# A helical minibinder against an archaeal DUF2284 protein

The binder covered a surface of loops, helices and a short stretch of strand on the DUF2284 domain-containing protein of a Nitrososphaerales archaeon. Aromatic rings and prolines lay there among charged side chains.

Target sequence: MPKLARLRADAKELCELAIKNGASHAKVIRSEQVVVDERVLLKCRYPPCKWYGQCLMCPPYTPSPQEFSRYLKKYRYAVIIQFEFPYPEELAKKIRNGNDVLPSLFKEMDYRDESFNISWKELHRLVSTIEREAFNRGYYFVTGLVGASCIFCEKCDPNMPCKHPYEARPSMESVGIDVYATTKKVGLDFVFSPRDRITLTGLVLLD

Starting binder, 74 residues: GLSPFMIWLIRQFIGNLLGSREADGLSKEAIFRKALRIVRPLLADSDEAADFDEARLREIFEDAAREYLEYVRR

Structure prediction before any mutation:
Amino acid sequence: MPKLARLRADAKELCELAIKNGASHAKVIRSEQVVVDERVLLKCRYPPCKWYGQCLMCPPYTPSPQEFSRYLKKYRYAVIIQFEFPYPEELAKKIRNGNDVLPSLFKEMDYRDESFNISWKELHRLVSTIEREAFNRGYYFVTGLVGASCIFCEKCDPNMPCKHPYEARPSMESVGIDVYATTKKVGLDFVFSPRDRITLTGLVLLD
Amino acid sequence: GLSPFMIWLIRQFIGNLLGSREADGLSKEAIFRKALRIVRPLLADSDEAADFDEARLREIFEDAAREYLEYVRR
């Protein structure tokens, strides 16, 4: 099979695997469609978010947008996946009652809340499952990233080796990926809607 | 030296190799030789090629192998 035709076939099969493993949407995209914008990091630094310098999968431990852009150019295709989960019931009630809960959602969005974390852990594990399959097909530098932040430890100790090295993945935002712009560019919805569910995005740089 | 992100990528590759069918029946040294054969050409075109040699890869490999063994014991 020609290498390019094989790569396209593998990417399609990886999307199918993502759906089989619980993804709500999965799509093959070109690496050029991944929007990198260093301004994404402004929200991490001014004012500093609680994860800056506190998580190995966030700044400053992840590559800068410029550095990441250099690595991104070495890939031709990626698989973008979306995983949807319901809001925690308390927030869902506020939304149904017509409250403006977006600022409250961010305050009450405790990544260590177990019900909320189960869905985020499932996204991380989905990304690692796709990576492992791609590796077994010969894509040795397949690289997964996940939107938002790592949720595997109650508190990350950035001075120690990661306790979840095969499941934890760099944050897409931490390397400068504009998740909203990227999903729009490739014809997917970015649903951060307060009404019913949150859409989490993962990205697997294939080859 | 190699960037932290490149080191992370190489460590992910080694962990995946150690856990793959490609490692079945291979000694630790044979797995290292396979890793070296795969990684060296991929770095040949990079700005980091001058900072990469077999001794450096072995150092990264030993750390990643130790990490992998600790992970699978959990």

All structures and outcomes were inferred from computational predictions rather than measured. In each round, a script made swaps in the parent, the best design up to then. Residues below belong to the binder unless marked as the target's.

## Round 1: P4N, Q12R, A65R

In terms of predicted binding, P4N, Q12R and A65R improved on the starting design and were kept. On helix 1, Q12 had hydrogen-bonded to the backbone of target P165, whereas R12 formed a salt bridge with target E131, despite the nearby positive charge of target R169. N4 added packing against target L56 and hydrogen bonds to the backbone of target P158 and N159. Position 65 made no lasting contact either way, and no swap could be credited alone.

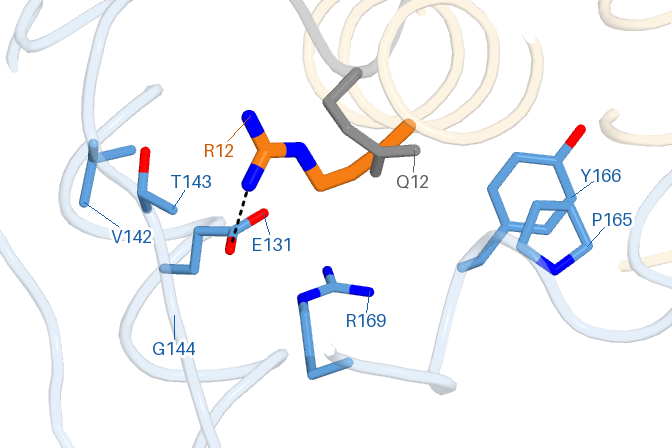
Q12R, with the old side chain gray, the new one orange, and target residues including E131, P165 and R169 blue. Dashes in these pictures mark polar contacts in a single prediction; the text follows the consensus of the predictions, so the two can differ.

## Round 2: R12N, D45S, Y68F

In our computational screen, R12N, D45S and Y68F were predicted to weaken binding and were dropped. Short, neutral N12 and S45 gave up salt bridges to target E131 and K74, respectively, which probably mattered. F68 still lay against target Y166.

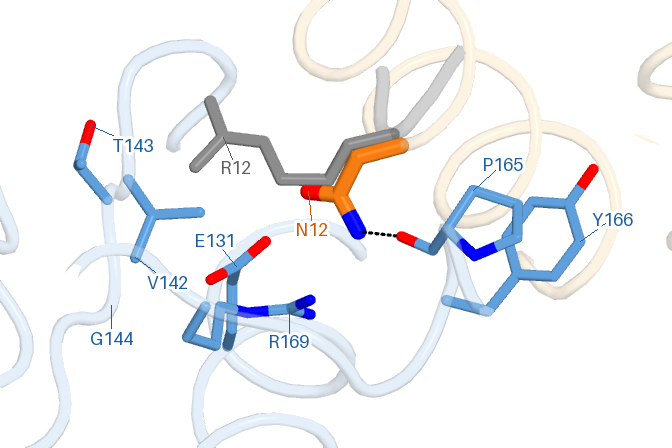
R12N near target E131, P165, Y166 and R169.

## Round 3: I38Y

The modelled affinity of the I38Y variant came out about even with the parent, which stayed. Both side chains rested on target Y140 from helix 3, so the larger ring apparently added little.

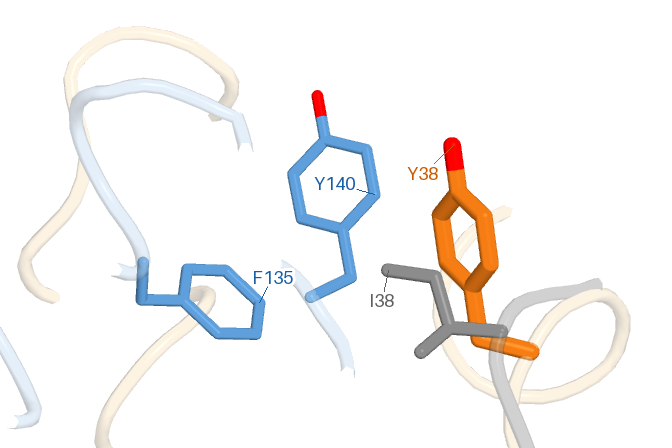
I38Y beside target F135 and Y140.

## Round 4: I38V, Y71M

For predicted binding, I38V with Y71M was a large step backward and was discarded. V38 touched target Y140 and F141, and M71 on helix 4 still met target Y166. Losing an aromatic partner for that tyrosine may have hurt, but the contacts did not explain so large a drop.

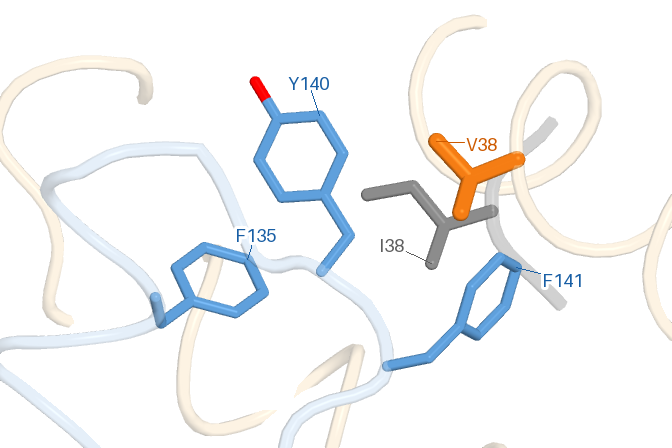
I38V beside target F135, Y140 and F141.

## Round 5: N16L, E67D

N16L and E67D were predicted to strengthen binding, and both entered the parent. On helix 1, L16 lost asparagine's hydrogen bond to target E131 but packed against target E131, R132 and F135. Leucine plausibly suited the ring and the carbon stems of the charged side chains. On helix 4, D67 exchanged packing against target P165 and Y166 for a hydrogen bond to the latter, so either swap could have helped.

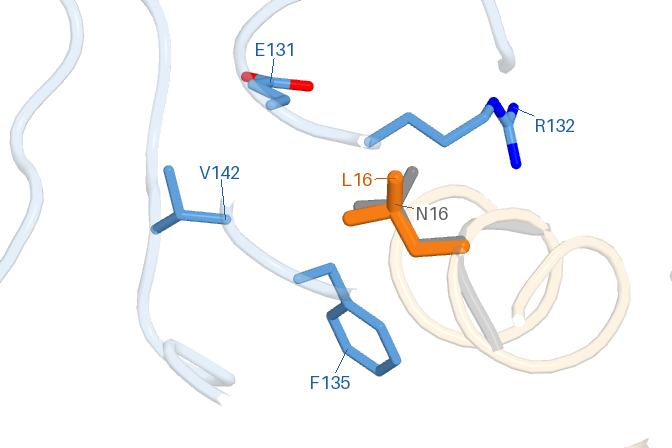
N16L among target E131, R132 and F135.

## Round 6: W8M, G15Y, S46Y

Set against the parent, the W8M, G15Y and S46Y variant came out roughly even in computed affinity and was not adopted. W8 had nestled among target M57, C162, P165, R169 and P170, and M8 retained only the last. The binder shifted, and N4 lost its contacts. New packing may have compensated: Y15 against target P165 and Y166, and Y46 against target Y71, K74 and F141.

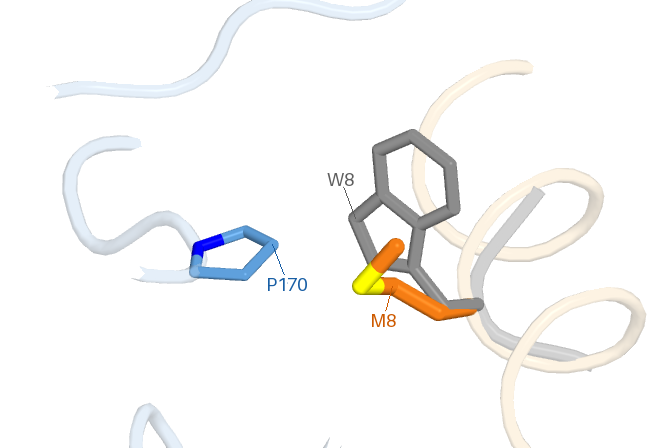
W8M near target P170, with the old binder laid onto the new pose.

## Round 7: E22Q, Y68N

In modelled binding, E22Q with Y68N was a step backward, and the parent stood. Q22 on helix 2 preserved the hydrogen bond to target Y140 and added one to the backbone of target N136. N68 only grazed target Y166, and D67 lost its hydrogen bond there, making removal of the ring the likelier cause.

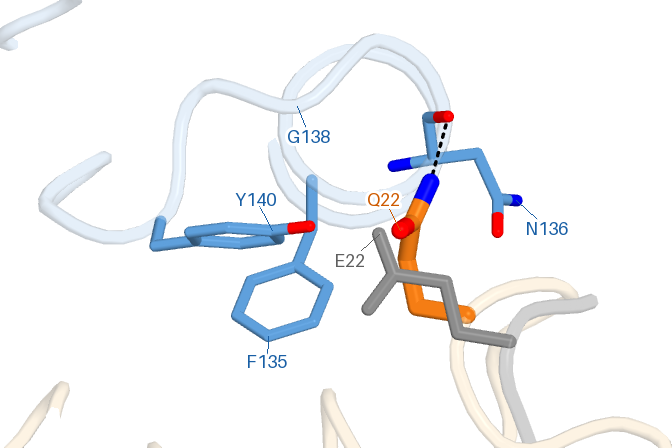
E22Q beside target N136 and Y140.

## Round 8: F5W, D45P

The screen predicted weaker binding for F5W with D45P, so neither was kept. W5 on helix 1 stayed against target Y61, T62 and P63 but traded target P170 for L56. P45 lost the aspartate's contacts, including the salt bridge to target K74, and D47 lost its bridge to target R70. Proline may also have disturbed the end of helix 3.

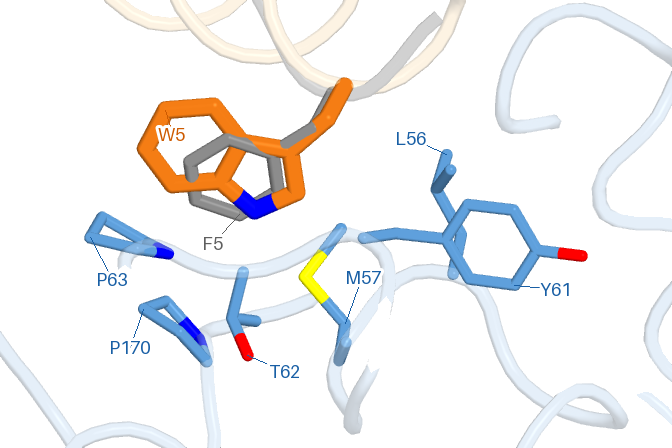
F5W among target L56, Y61, T62, P63 and P170.

## Round 9: L16V

The predicted affinity of the L16V variant came out far behind, and leucine stayed. Valine touched target F135 but no longer reached target E131 or R132, and R11, R12 and D67 also lost contacts. This lone swap suggested that leucine's reach mattered, perhaps along with its greater preference for helices.

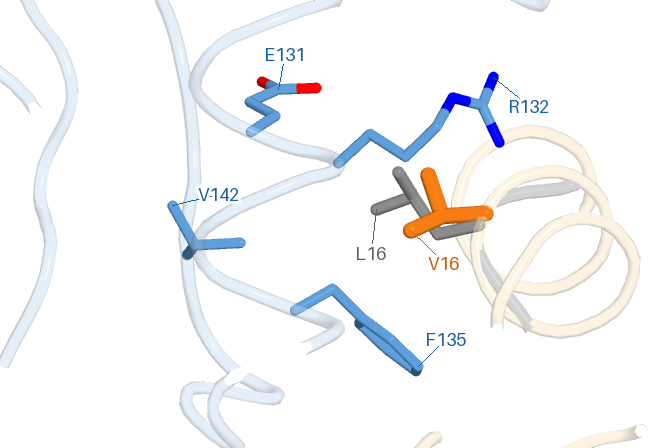
L16V near target E131, R132 and F135.

## Round 10: W8Y, R11A, A64I

In terms of expected binding, W8Y, R11A and A64I were an improvement and were carried forward. Y8 filled much the same site as tryptophan, keeping the hydrogen bond to the backbone of target A168 but not that of target P165. A11 still touched that proline, though arginine's bond to the backbone of target C162 was gone. I64 on helix 4 added packing against target Y166. A snugger overall fit may have outweighed the lost bonds.

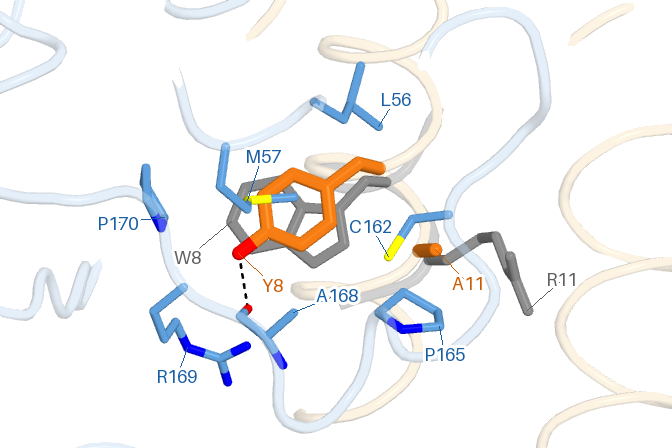
W8Y and R11A among target M57, C162, P165, A168 and P170.

## Round 11: L16M, L17F, I38T

L16M, L17F and I38T were predicted to weaken binding sharply and were rejected. M16 lost touch with target R132, while F17 remained on target F135. The smaller, more polar T38 left target F135 and Y140, and F13 and P41 came off target F141. Thinner coverage of this aromatic patch was a likely cause.

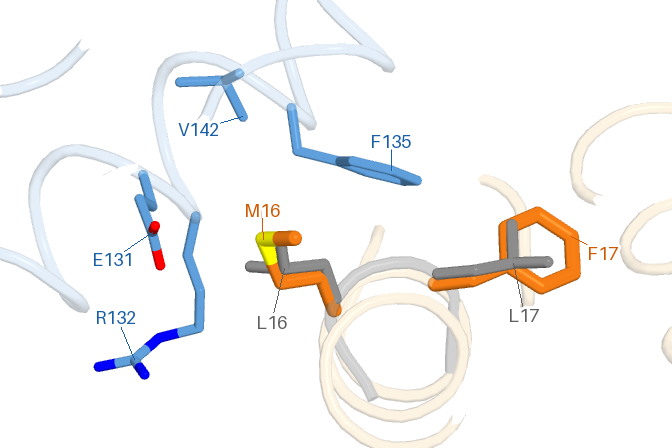
L16M and L17F near target E131, R132 and F135.

## Round 12: Y8K, E22Q

The computed affinity of the Y8K and E22Q variant fell far behind the parent, which remained. The binder could not be placed reliably, leaving its contacts unknown. Since Q22 had reached target Y140 in round 7, suspicion fell on lysine, a charge in the largely nonpolar site that Y8 had filled.

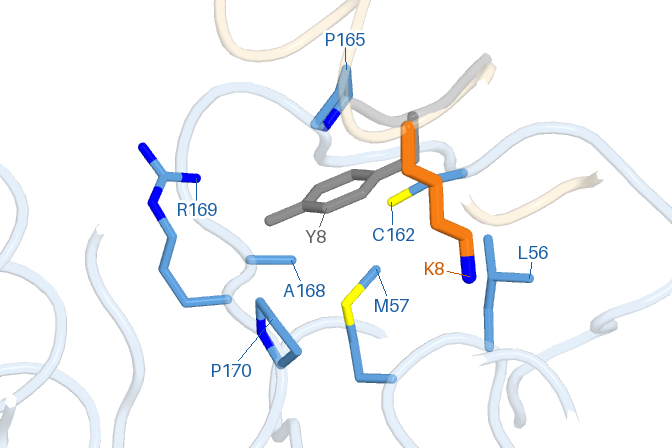
Y8K laid onto the earlier design's pose, near target M57, C162, P165 and P170.

## Round 13: S20Q, R21I

For modelled binding, S20Q with R21I was a major setback and was not retained. In the loop before helix 2, Q20 touched target F135 and N136. I21, however, lost the packing and backbone hydrogen bond that R21 had made with target N136, and E22 parted from target Y140. The start of helix 2 seemed to have loosened its hold.

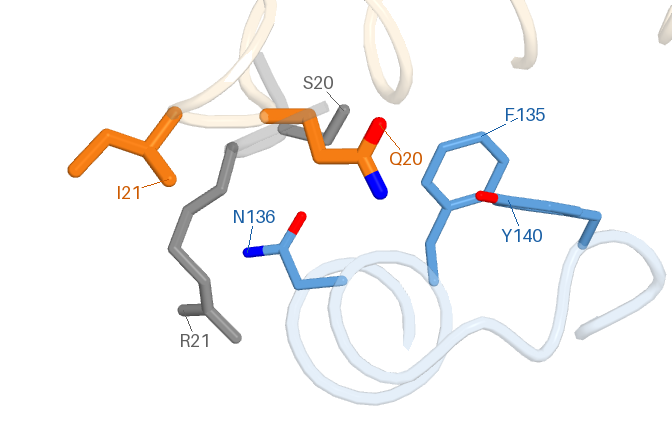
S20Q and R21I beside target F135, N136 and Y140.

## Round 14: L16F, D45P, D67E

In the screen, L16F, D45P and D67E were predicted to weaken binding greatly, leaving the parent unchanged. F16 met the same target residues as leucine. P45 forfeited the salt bridge to target K74, while E67 and the I64 backbone no longer hydrogen-bonded to target Y166. These polar losses offered an explanation, though phenylalanine's bulk could have contributed.

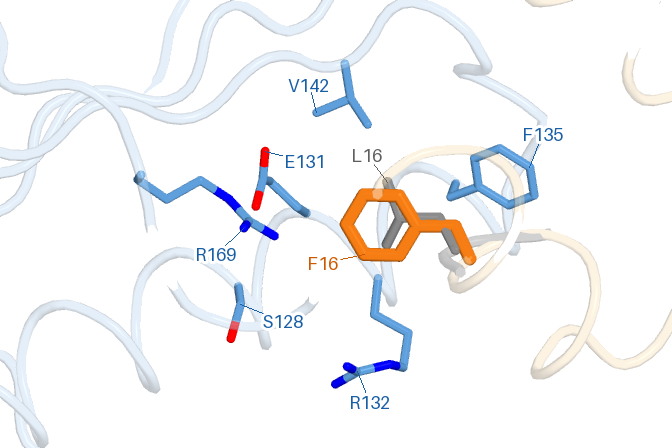
L16F among target E131, R132 and F135.

## Round 15: R12K

The R12K variant came out ahead in predicted affinity and became the parent. Lysine kept the salt bridge to target E131 and remained near target R169, but shed arginine's packing and its hydrogen bond to the backbone of target G144. Elsewhere, R21 gained a salt bridge to target E133 and K34 a hydrogen bond to target Y140, while I64 left target Y166. The slimmer cation may have let the binder settle more favorably.

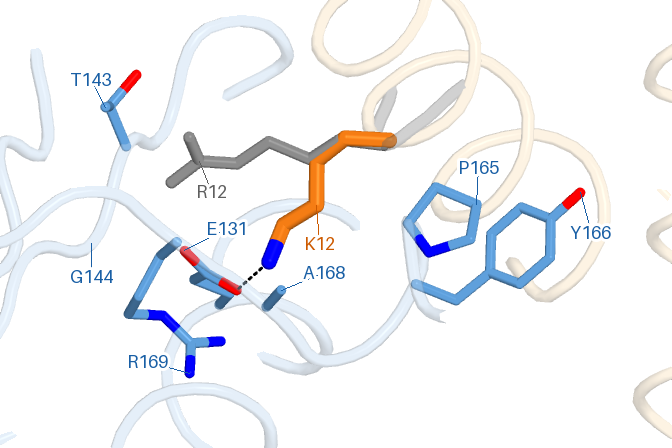
R12K near target E131, T143, G144 and R169.

## Round 16: L17K, D45R, D67H

In predicted binding, L17K, D45R and D67H were a long step backward and were dropped. K17 still touched target F135, but brought a charge to a nonpolar contact. R45 could not pair with target K74, and H67 lost hold of target Y166. Any of these could have been costly.

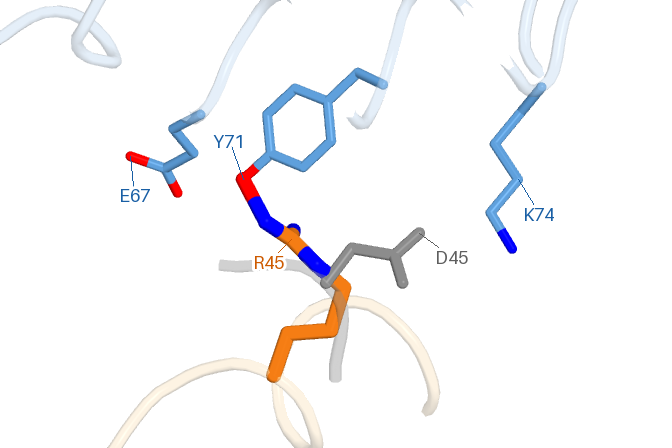
D45R near target E67, Y71 and K74.

## Round 17: F13Y, S20P, D45E

F13Y, S20P and D45E were predicted to weaken binding and were not kept. Y13 on helix 1 added hydrogen bonds to target T143 and the backbone of target V142, and E45 preserved the bridge to target K74. P20 left target F135, however, and R21 and E22 lost hydrogen bonds, suggesting that proline distorted the loop.

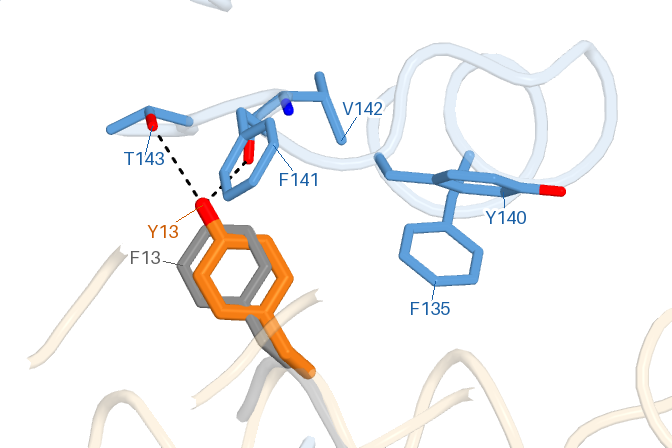
F13Y among target F135, Y140, F141, V142 and T143.

## The resulting design: P4N, W8Y, R11A, Q12K, N16L, A64I, A65R, E67D

The best design came from round 15. It was predicted to bind far better than the start, with a confidently modelled interface.

Final sequence: GLSNFMIYLIAKFIGLLLGSREADGLSKEAIFRKALRIVRPLLADSDEAADFDEARLREIFEDIRRDYLEYVRR

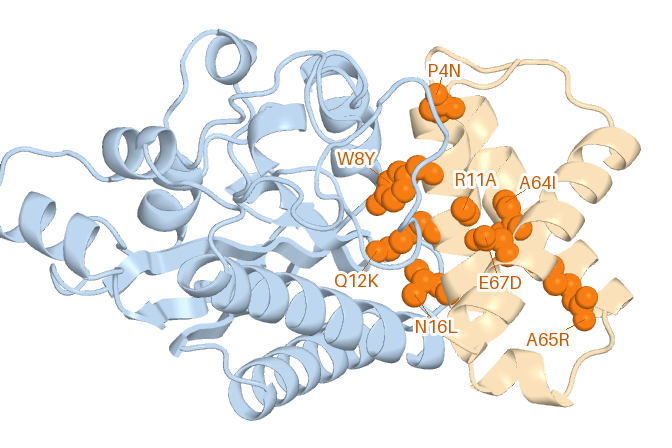
The final complex, with the target pale blue, the binder pale orange and side chains that differ from the start as orange spheres.

## What this target wants from a binder

The predictions favored an interface built along helix 1. It carried tyrosine at 8 among target M57, P165 and P170, a cation at 12 facing target E131 (lysine over arginine), and leucine at 16 across target E131, R132 and F135. N4 and F5 engaged the target's loops, while nonpolar F13, L17, I38 and L42 covered target F135, Y140 and F141. Tyrosine was tolerated at 38.

Around this core, favored designs kept R21 and E22 bonded to target N136 and Y140, an acid at 45 for target K74, and aspartate at 67 with tyrosines at 68 and 71 around target Y166.

The predictions argued against valine at 16, positive charge at 8, 17 or 45, proline at 20 or 45, threonine at 38, isoleucine at 21, and removing the rings at 68 or 71. Of these warnings, only L16V was tested alone, and the rest were inferred from combined swaps.